# Shaping a minibinder for a Palleronia haem-NO-binding protein

The surface this binder covers, on a haem-NO-binding protein from Palleronia, centres on a strand with exposed hydrophobic side chains, bordered by a loop and by helices bearing charged residues. All structures and outcomes here are computed predictions rather than laboratory measurements.

Target sequence: MHGLIVRSVQSFVTDVYGAAQWQRVAVRADLPTSDVEAMMRYADDVFARTVSAAASVLDKPVDGLLEDLGTYLVSHRSMGRIRRLLRFGGADFVEFIESLDDLVGRAHLAMPDLGLPAIQVRAVGPGLYTVSCAWAAMDLTALLIGALRAMADDYGALAMVDAAPASDGAGVRVTLLSSAFTPGRSFELRRARP

Starting binder, 80 residues: MKNKEILKKVIRAVRKAPGRPRWNLNIRKGDKVLDISRSKDDPDKSRLKVRLYYLNDEKGSKIEELTLEEVIEKIKEFIL

Here is the predicted structure of the unmutated complex.
């Protein structure tokens, strides 16, 4: 697991709940230091331990915390590297959704140590998609919901993003209502390397 | 007229979503947000939670519990 992802939890807790709460989380998660290094590589369970510790310290449900983190990763000003990786998937939300199964490959080229779990995307009808992510350390469905809602907003699309019906298995359902509802957030492609 | 077509799709989607777990629709227009959700606190699923707020002032918003038809009127006012 790349330190960028784990440091994102530190940034989120610090920005939203304060540095004192983050210190308690770091202790509860048994982190070697409370200042997570973005370029360091961490064991795969560190993210899950940190999120679980944060939920305990903050007295919040894990799924609620994960959804808020997903939104933070896309929308917060300090998360520009993650947003840029995601926006390279397409010029509009449809292209972005349809590119998600290639996200791990793009991430590996940009950041070779970035250990993202595989994402599966399935078009199940006109404007209807199922997005899932199987990861042994924890269920990331809520994280995907928050991130995908934020990405729809980032592109200016209007979509319903919710848990897929039980008959579809674990995952997220995306219902596209308009691909161009409002102007999206600006995005520049001027960097030589992502 | 494009907003009128989008509104029809939104209303249809909201009417077809009864009983879906963790149902949420977030409609953002400029710096305003209309957030519509269903919670575990409504076991008969007859009401929806609605918030209208500015992106920079989420704490200034008030949660209302509205019937489906009242929510549809809020959506019309927001989109049109």
């Amino acid at each position: 697991m790349h330190g960028l992802i784990v440091r994102s939890v530190q940034s989120f807790v610090t920005d939203v709940y304060g540095a004192a709460q983050w210190q308690r989380v770091a202790v509860r998660a048994d982190l070697p230091t409370s200042d997570v290094e973005a370029m360091m590589r961490y064991a795969d369970d560190v993210f899950a331990r940190t999120v679980s510790a944060a939920a305990s310290v903050l007295d919040k449900p894990v799924d609620g915390l994960l959804e808020d983190l997903g939104t933070y990763l896309v929308s917060h000003r300090s998360m520009g590297r993650i947003r840029r990786l995601l926006r390279f998937g397409g010029a509009d939300f449809v292209e972005f959704i349809e590119s998600l199964d290639d996200l791990v490959g793009r991430a590996h080229l940009a950041m070779p140590d970035l250990g993202l779990p595989a994402i599966q995307v399935r078009a199940v009808g006109p404007g209807l998609y199922t997005v899932s992510c199987a990861w042994a350390a924890m269920d990331l469905t809520a994280l995907l919901i928050g991130a995908l809602r934020a990405m729809a907003d980032d592109y200016g699309a209007l979509a319903m993003v919710d848990a897929a019906p039980a008959s579809d298995g674990a995952g997220v359902r995306v219902t596209l209502l308009s691909s161009a509802f409002t102007p999206g957030r600006s995005f520049e492609l001027r960097r030589a390397r992502p | 007229m494009k907003n009128k077509e989008i509104l029809k799709k939104v209303i249809r989607a909201v009417r077809k979503a009864p009983g879906r777990p963790r149902w949420n629709l977030n409609i953002r227009k400029g710096d305003k947000v209309l957030d519509i959700s269903r919670s575990k606190d409504d076991p008969d699923k007859s009401r929806l939670k609605v918030r209208l707020y500015y992106l920079n002032d989420e704490k200034g918003s008030k949660i209302e519990e509205l019937t489906l038809e009242e929510v549809i009127e809020k959506i019309k006012e927001f989109i049109l």

The binder's first strand sets Trp23 and Leu25 against target Met160, and Ile27 against target Leu158 and Phe181, with salt bridges on either side. Its first helix adds hydrophobic contacts. Every swap is made in the binder, on the working design, meaning the best so far, and is judged against it.

## Design 1: K2F, A13L, I79V

Problem: What do K2F and A13L in the first helix do alongside I79V in the second?

Solution: The design ranks far worse and cannot be placed reliably. Binder Lys2 grazed target Ala180, Ala13 grazed target Met160 and Leu177, and Ile79 rested on target Phe181. Leucine may crowd the interface while valine shortens a contact, but neither effect is isolated.

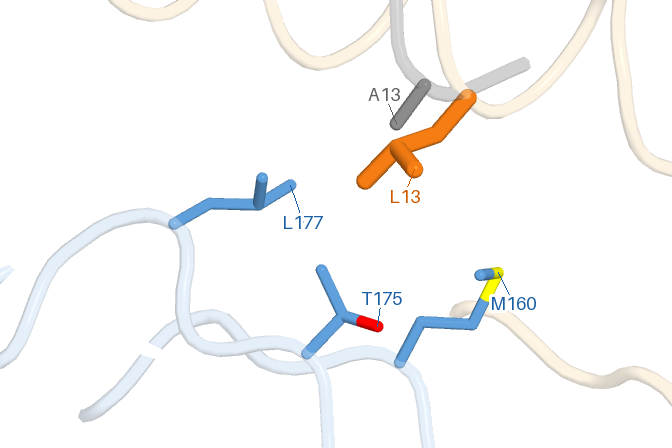
A13L, with the old side chain gray, the new one orange, and target Met160, Thr175 and Leu177 blue. Throughout, dashed lines are the polar contacts of just the one model drawn; the discussion ignores those that don't recur across predictions.

## Design 2: K9Q, A13K, L25I

Problem: How do the helix swaps K9Q and A13K fare with L25I in the strand?

Solution: A far weaker binder is expected, with no dependable pose. Binder Lys9 and Ala13 brushed target Leu177, and Leu25 lay on target Met160. The new lysine may bring charge into hydrophobic surroundings, and isoleucine's branching may fit the methionine less well.

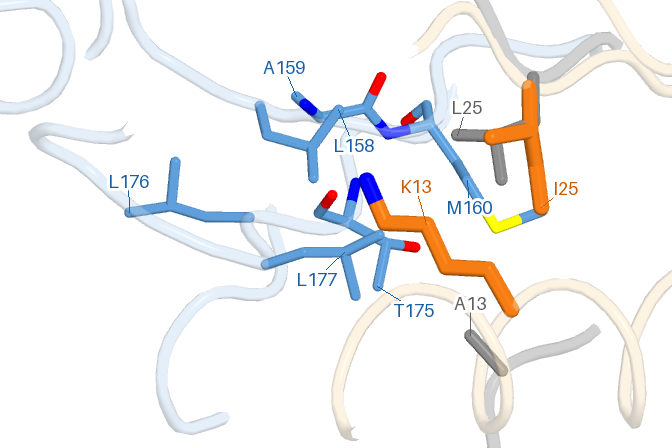
L25I and A13K, laid onto the earlier pose, near target Leu158, Met160 and Leu177.

## Design 3: R20P, I27L, R28Q

Problem: What follows from R20P in a loop, with I27L and R28Q in the strand?

Solution: It ranks worse, and its placement is uncertain. Binder Arg20 paired with target Asp162, and Arg28 with target Asp153. Neutral replacements cannot form those salt bridges, a plausible cost, while leucine reshapes the side chain that met target Leu158 and Phe181.

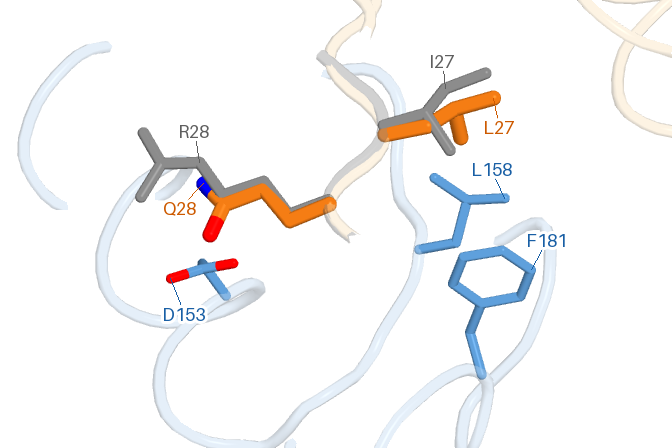
R28Q and I27L, laid onto the earlier pose, with target Asp153, Leu158 and Phe181.

## Design 4: I6A, R22N, L25F

Problem: What happens when the helix takes I6A and the strand takes R22N and L25F?

Solution: The ranking is far worse, and no clear pose emerges. Binder Ile6 touched target Ser178 and Phe181, while Arg22 bridged to target Asp63 and Glu67. Lost bulk, lost charge or a ring crowding target Met160 could each contribute.

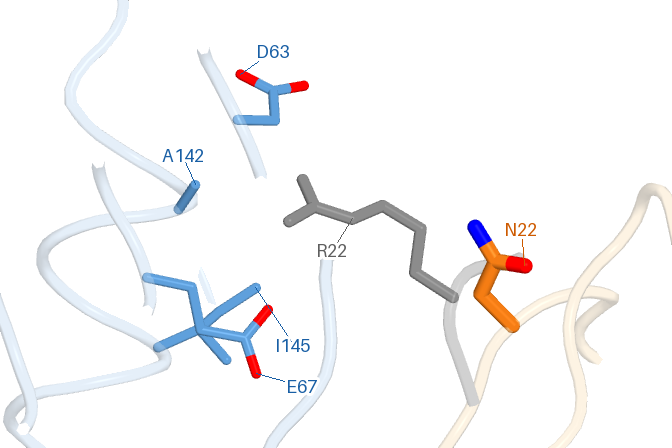
R22N beside target Asp63, Glu67, Ala142 and Ile145.

## Design 5: K16E, A17V

Problem: How does the binder respond to K16E and A17V, neighbours in its first helix?

Solution: It is expected to be a far weaker binder, with an unresolved position. Binder Lys16 had no lasting contact, and Ala17 only skimmed target Met160. The swaps reverse a charge and add bulk, but these sparse contacts do not explain the drop.

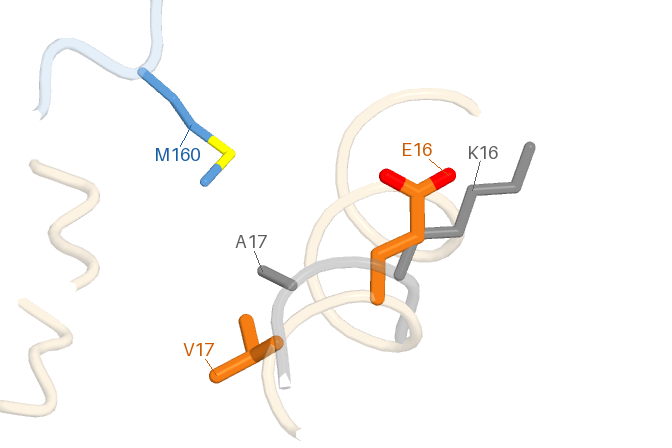
A17V and K16E, laid onto the earlier pose, near target Met160.

## Design 6: K2R, R20M, I27L

Problem: What comes of combining K2R, R20M and I27L across helix, loop and strand?

Solution: This ranks far worse and yields no trustworthy pose. K2R keeps the charge near target Ala180, but methionine cannot replace binder Arg20's salt bridge to target Asp162. That loss may matter, as may leucine's different fit against target Leu158 and Phe181.

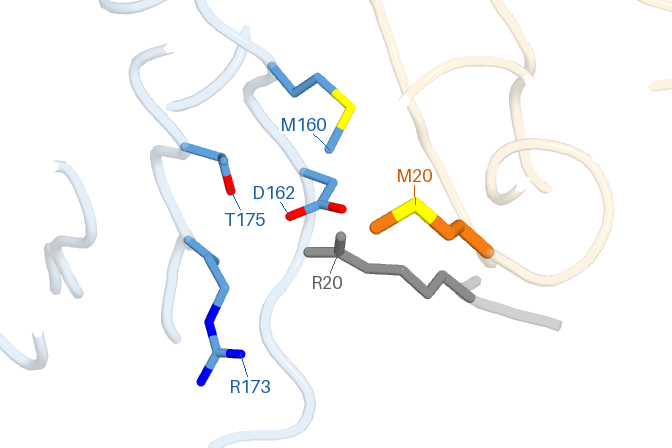
R20M with target Met160, Asp162, Arg173 and Thr175.

## Design 7: A17Y, I27S, R28Y

Problem: Where do A17Y in the helix and I27S and R28Y in the strand leave the design?

Solution: It ranks far worse, without a settled placement. Small, polar serine probably substitutes poorly for binder Ile27 against target Leu158 and Phe181. One tyrosine removes the charge facing target Asp153, and the other may be too large beside target Met160.

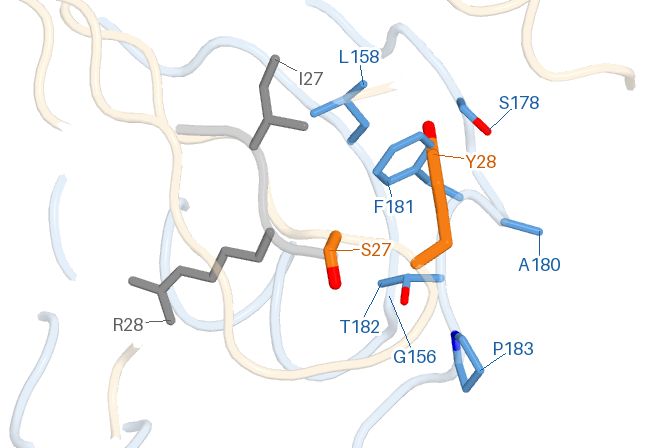
R28Y and I27S, laid onto the earlier pose, near target Leu158, Phe181 and Thr182.

## Design 8: K2R, R28N

Problem: What is the effect of K2R near the binder's beginning and R28N in its strand?

Solution: Far weaker binding is expected, and the pose is unreliable. Binder Lys2 hardly reached target Ala180, and its swap is conservative. The likelier cause is that short, neutral asparagine cannot reproduce binder Arg28's packing and charge pairing with target Asp153.

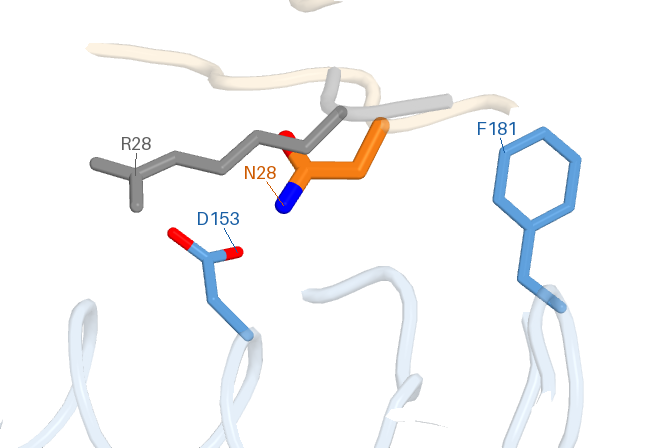
R28N beside target Asp153 and Phe181.

## Design 9: A13V, R22Q

Problem: How does A13V in the helix combine with R22Q in the strand?

Solution: The pair ranks far worse, leaving the new contacts unknown. Glutamine lacks the charge that linked binder Arg22 to target Asp63 and Glu67. Valine adds branching near target Met160 and Leu177, so either swap could be responsible.

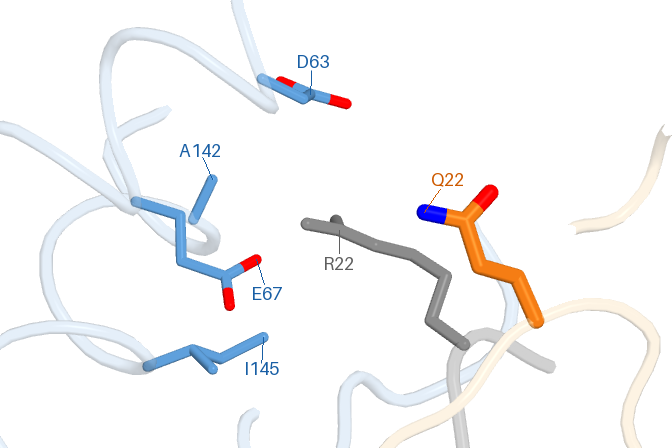
R22Q with target Asp63, Glu67, Ala142 and Ile145.

## Design 10: N24D, R28H

Problem: What do the strand swaps N24D and R28H do together?

Solution: They give a far worse ranking and no convincing pose. Binder Asn24 lay against target Arg149, which aspartate might seem to suit. However, histidine is shorter than arginine and mostly neutral, so losing the bridge to target Asp153 may outweigh any benefit.

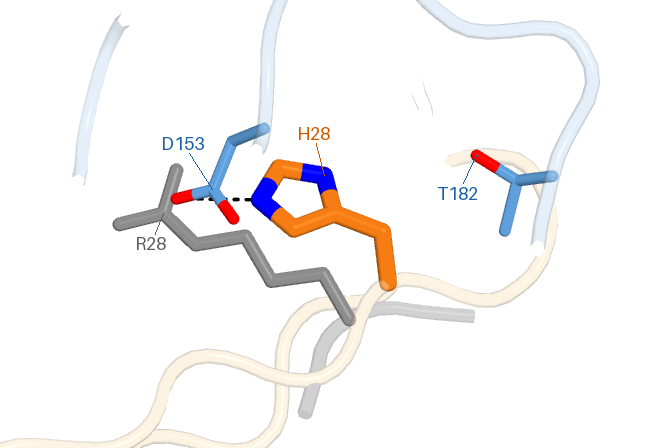
R28H near target Asp153 and Thr182.

## Design 11: A17G, R28M, K29R

Problem: How does the design fare with A17G in the helix and R28M and K29R in the strand?

Solution: It is expected to bind far more weakly and has no clear placement. Binder Ala17 lightly touched target Met160, as Lys29 did target Thr182. Glycine may loosen the helix, and methionine offers length without a charge for target Asp153.

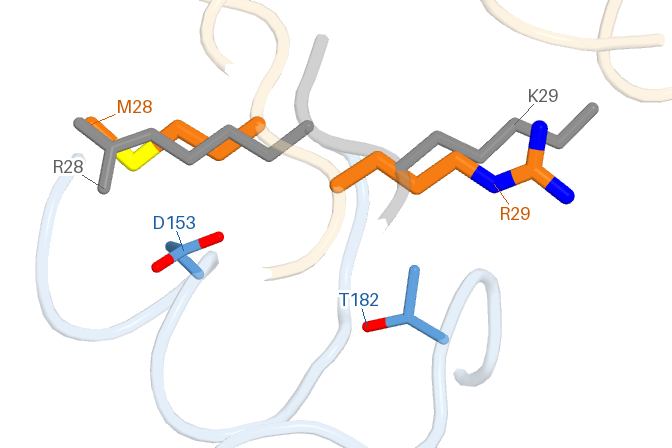
R28M and K29R with target Asp153 and Thr182.

## Design 12: K16E, K45P, K59F

Problem: What results from K16E in the helix with K45P and K59F in loops?

Solution: The design ranks far better, and all three swaps enter the working design. Binder Lys59 had no stable partner, whereas Phe59 nestles against target Phe12, Val16, Asp68, Thr71 and Tyr72. An aromatic ring suits this largely hydrophobic patch and probably drives the gain, although it is not tested alone.

Binder positions 16 and 45 make no lasting contact before or after. Elsewhere, binder Asn26 gains a hydrogen bond to target Asp153, while the salt bridges to target Asp63 and Asp153 disappear, so those particular bridges are not indispensable.

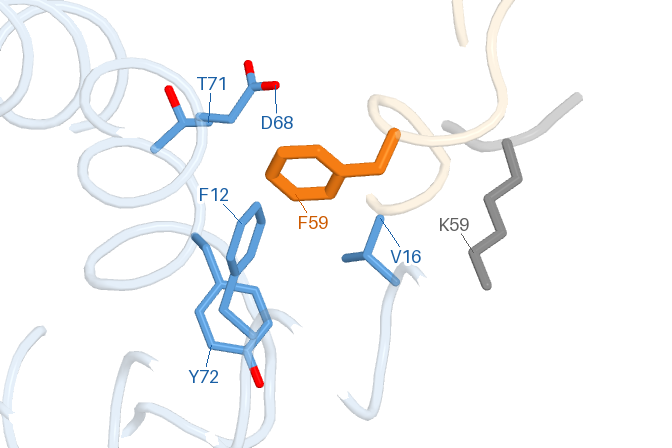
K59F, with the old binder laid onto the new pose, among target Phe12, Val16, Asp68, Thr71 and Tyr72.

## Design 13: I6F, I27V

Problem: What happens with I6F in the helix and I27V in the strand?

Solution: A far weaker binder is expected, and its pose is in doubt. Both isoleucines leaned on target Phe181, with binder Ile27 also meeting target Leu158. Enlarging one and shrinking the other may spoil a close fit, even though both stay hydrophobic.

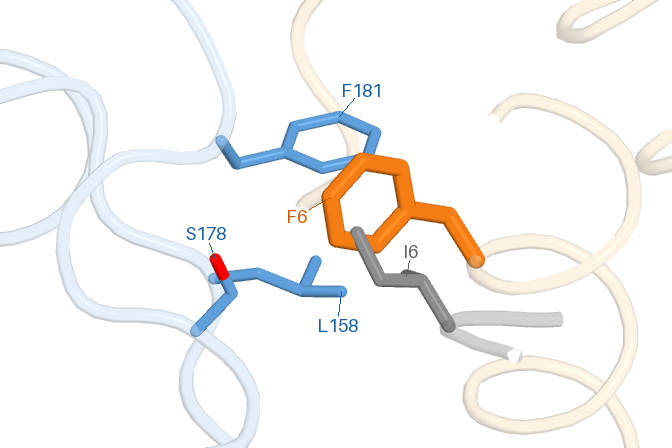
I6F beside target Leu158, Ser178 and Phe181.

## Design 14: P18A, N24S, S39G

Problem: How do P18A in the helix, N24S in the strand and S39G in a loop fare?

Solution: They rank better and are carried forward. Binder Ser24 keeps asparagine's backbone hydrogen bond to target Val161 and forms a hydrogen bond to target Arg149, where asparagine only packed. Binder Arg22 also regains its bridge to target Asp63. The other swapped positions have no steady partners, though replacing proline could help the helix. The credit cannot be divided.

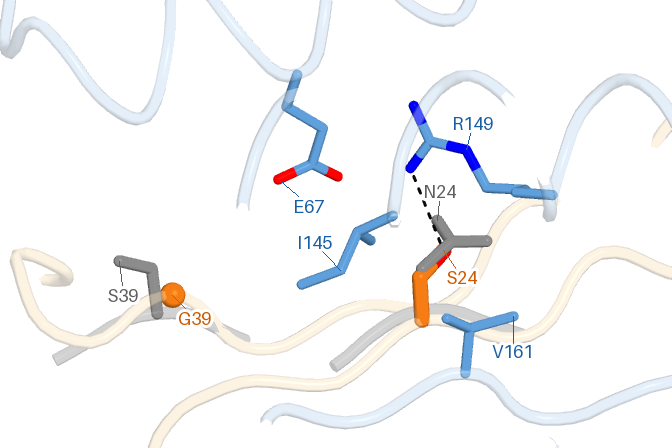
N24S and S39G with target Glu67, Ile145, Arg149 and Val161.

## Design 15: W23L, F59L

Problem: What do W23L in the strand and F59L in a loop do to the ranking?

Solution: The design ranks worse. Binder Trp23 covered target Met160 and Asp162, but leucine keeps only the methionine contact. Binder Leu59 loses hold of the patch around target Phe12 and Tyr72. Aromatic size and shape seem to matter at one or both positions.

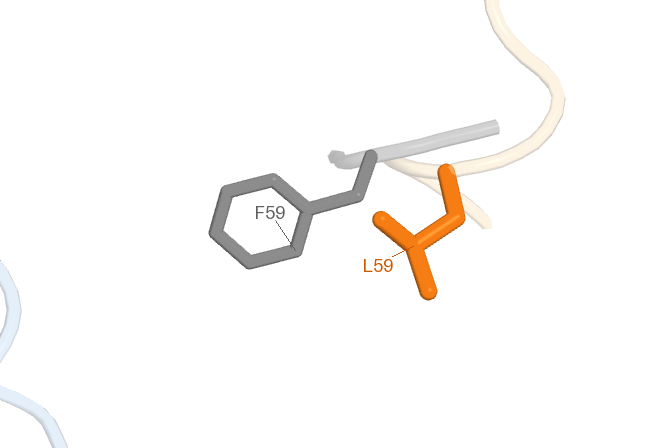
F59L, with the old binder laid onto the new pose.

## Design 16: A17V, N56G

Problem: What comes of A17V in the helix together with N56G in a loop?

Solution: This is expected to be a stronger binder and becomes the working design. Binder Ala17 touched target Met160, and the larger valine also reaches target Asp162. Glycine gives up binder Asn56's faint contacts with target Ser75, His76 and Arg77, while binder Glu16 gains a salt bridge to target Arg173.

Fuller packing may help, but K16E and A17V together ranked far worse in design 5. Their value apparently depends on the rest of the binder.

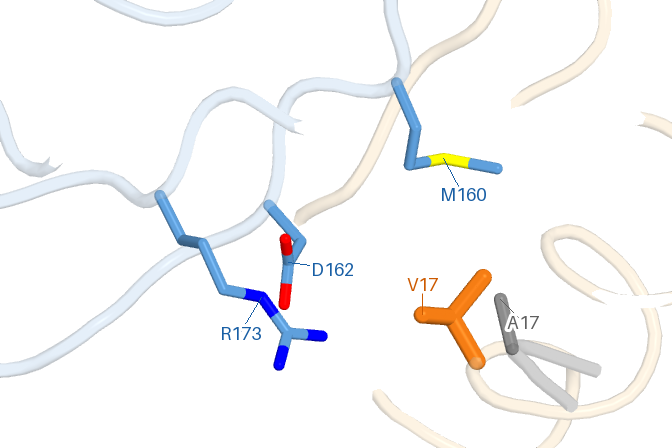
A17V near target Met160, Asp162 and Arg173.

## Design 17: D41E, D42I, G60Q

Problem: What is the effect of the loop swaps D41E, D42I and G60Q?

Solution: The ranking is about the same, and the swaps are not kept. Binder Glu41 retains aspartate's contact with target Pro61 but approaches the like-charged target Glu67. The other two positions remain unengaged. Binder Arg22 gains a bridge to target Glu67 as Glu16 loses its bridge to target Arg173, changes that may cancel.

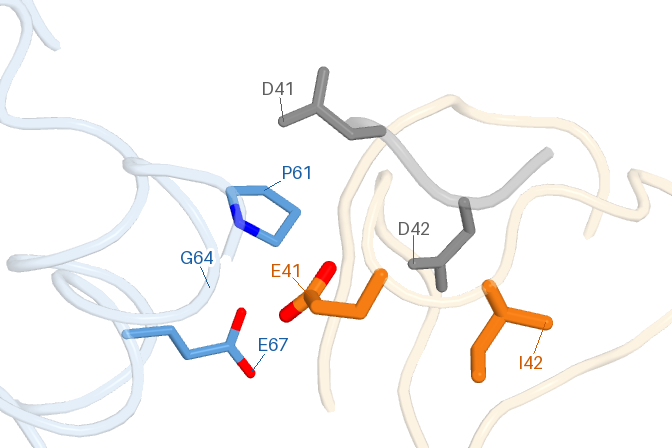
D41E and D42I, with the old binder laid onto the new pose, near target Pro61, Gly64 and Glu67.

## Design 18: A13L, R28S, F59N

Problem: How do A13L, R28S and F59N act together across helix, strand and loop?

Solution: They rank far worse, with no credible pose. Serine is probably too short to replace binder Arg28 against target Asp153, Thr182 and Pro183. Asparagine lacks the ring that covered the patch around target Phe12, and leucine may crowd target Leu177.

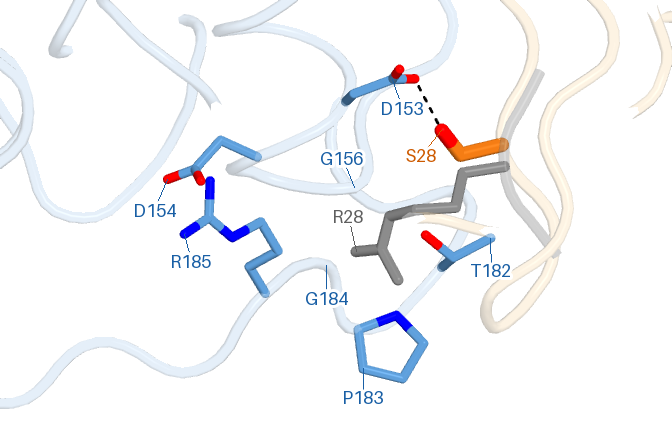
R28S with target Asp153, Thr182, Pro183 and their neighbours.

## The resulting binder

Design 16 is the best overall and ranks far better than the start, with a confidently predicted interface. It carries K16E, A17V, P18A, N24S, S39G, K45P, N56G and K59F.

Final sequence: MKNKEILKKVIRAVREVAGRPRWSLNIRKGDKVLDISRGKDDPDPSRLKVRLYYLGDEFGSKIEELTLEEVIEKIKEFIL

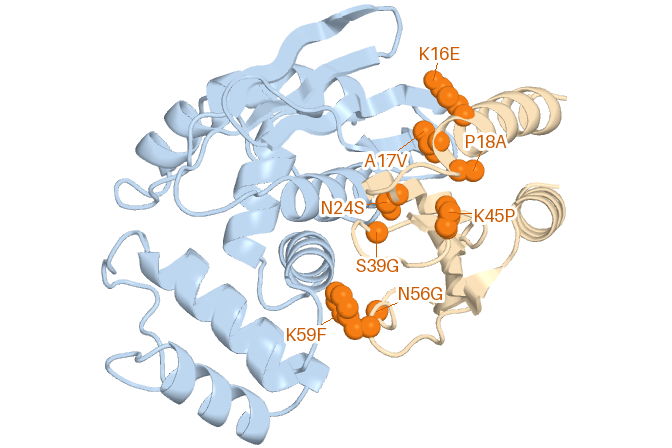
The whole complex, with the target pale blue, the binder pale orange and side chains that differ from the start as orange spheres.

## What this target wants from a binder

The predictions favor a strand that pairs its backbone with the target's, joining binder Arg22 and Ser24 to target Ala163 and Val161. Hydrophobic side chains surround it: binder Val17, Trp23 and Leu25 cover target Met160, binder Val10 and Ala13 meet target Leu177, and binder Ile6, Ile27 and Ile79 gather around target Phe181. An aromatic ring at binder position 59 adds the patch around target Phe12 and Tyr72.

At the polar edges, they favor binder Arg20 facing target Asp162, Arg22 facing target Asp63 and Asp139, and Arg28 facing target Asp153. Binder Ser24 and Asp35 complement target Arg149, and binder Glu16 pairs with target Arg173.

The predictions disfavor designs that replace those arginines, enlarge binder Ala13, reshape binder Ile6, Leu25 or Ile27, or remove the interface's aromatic rings. Because the swaps all come in groups, each preference remains an inference.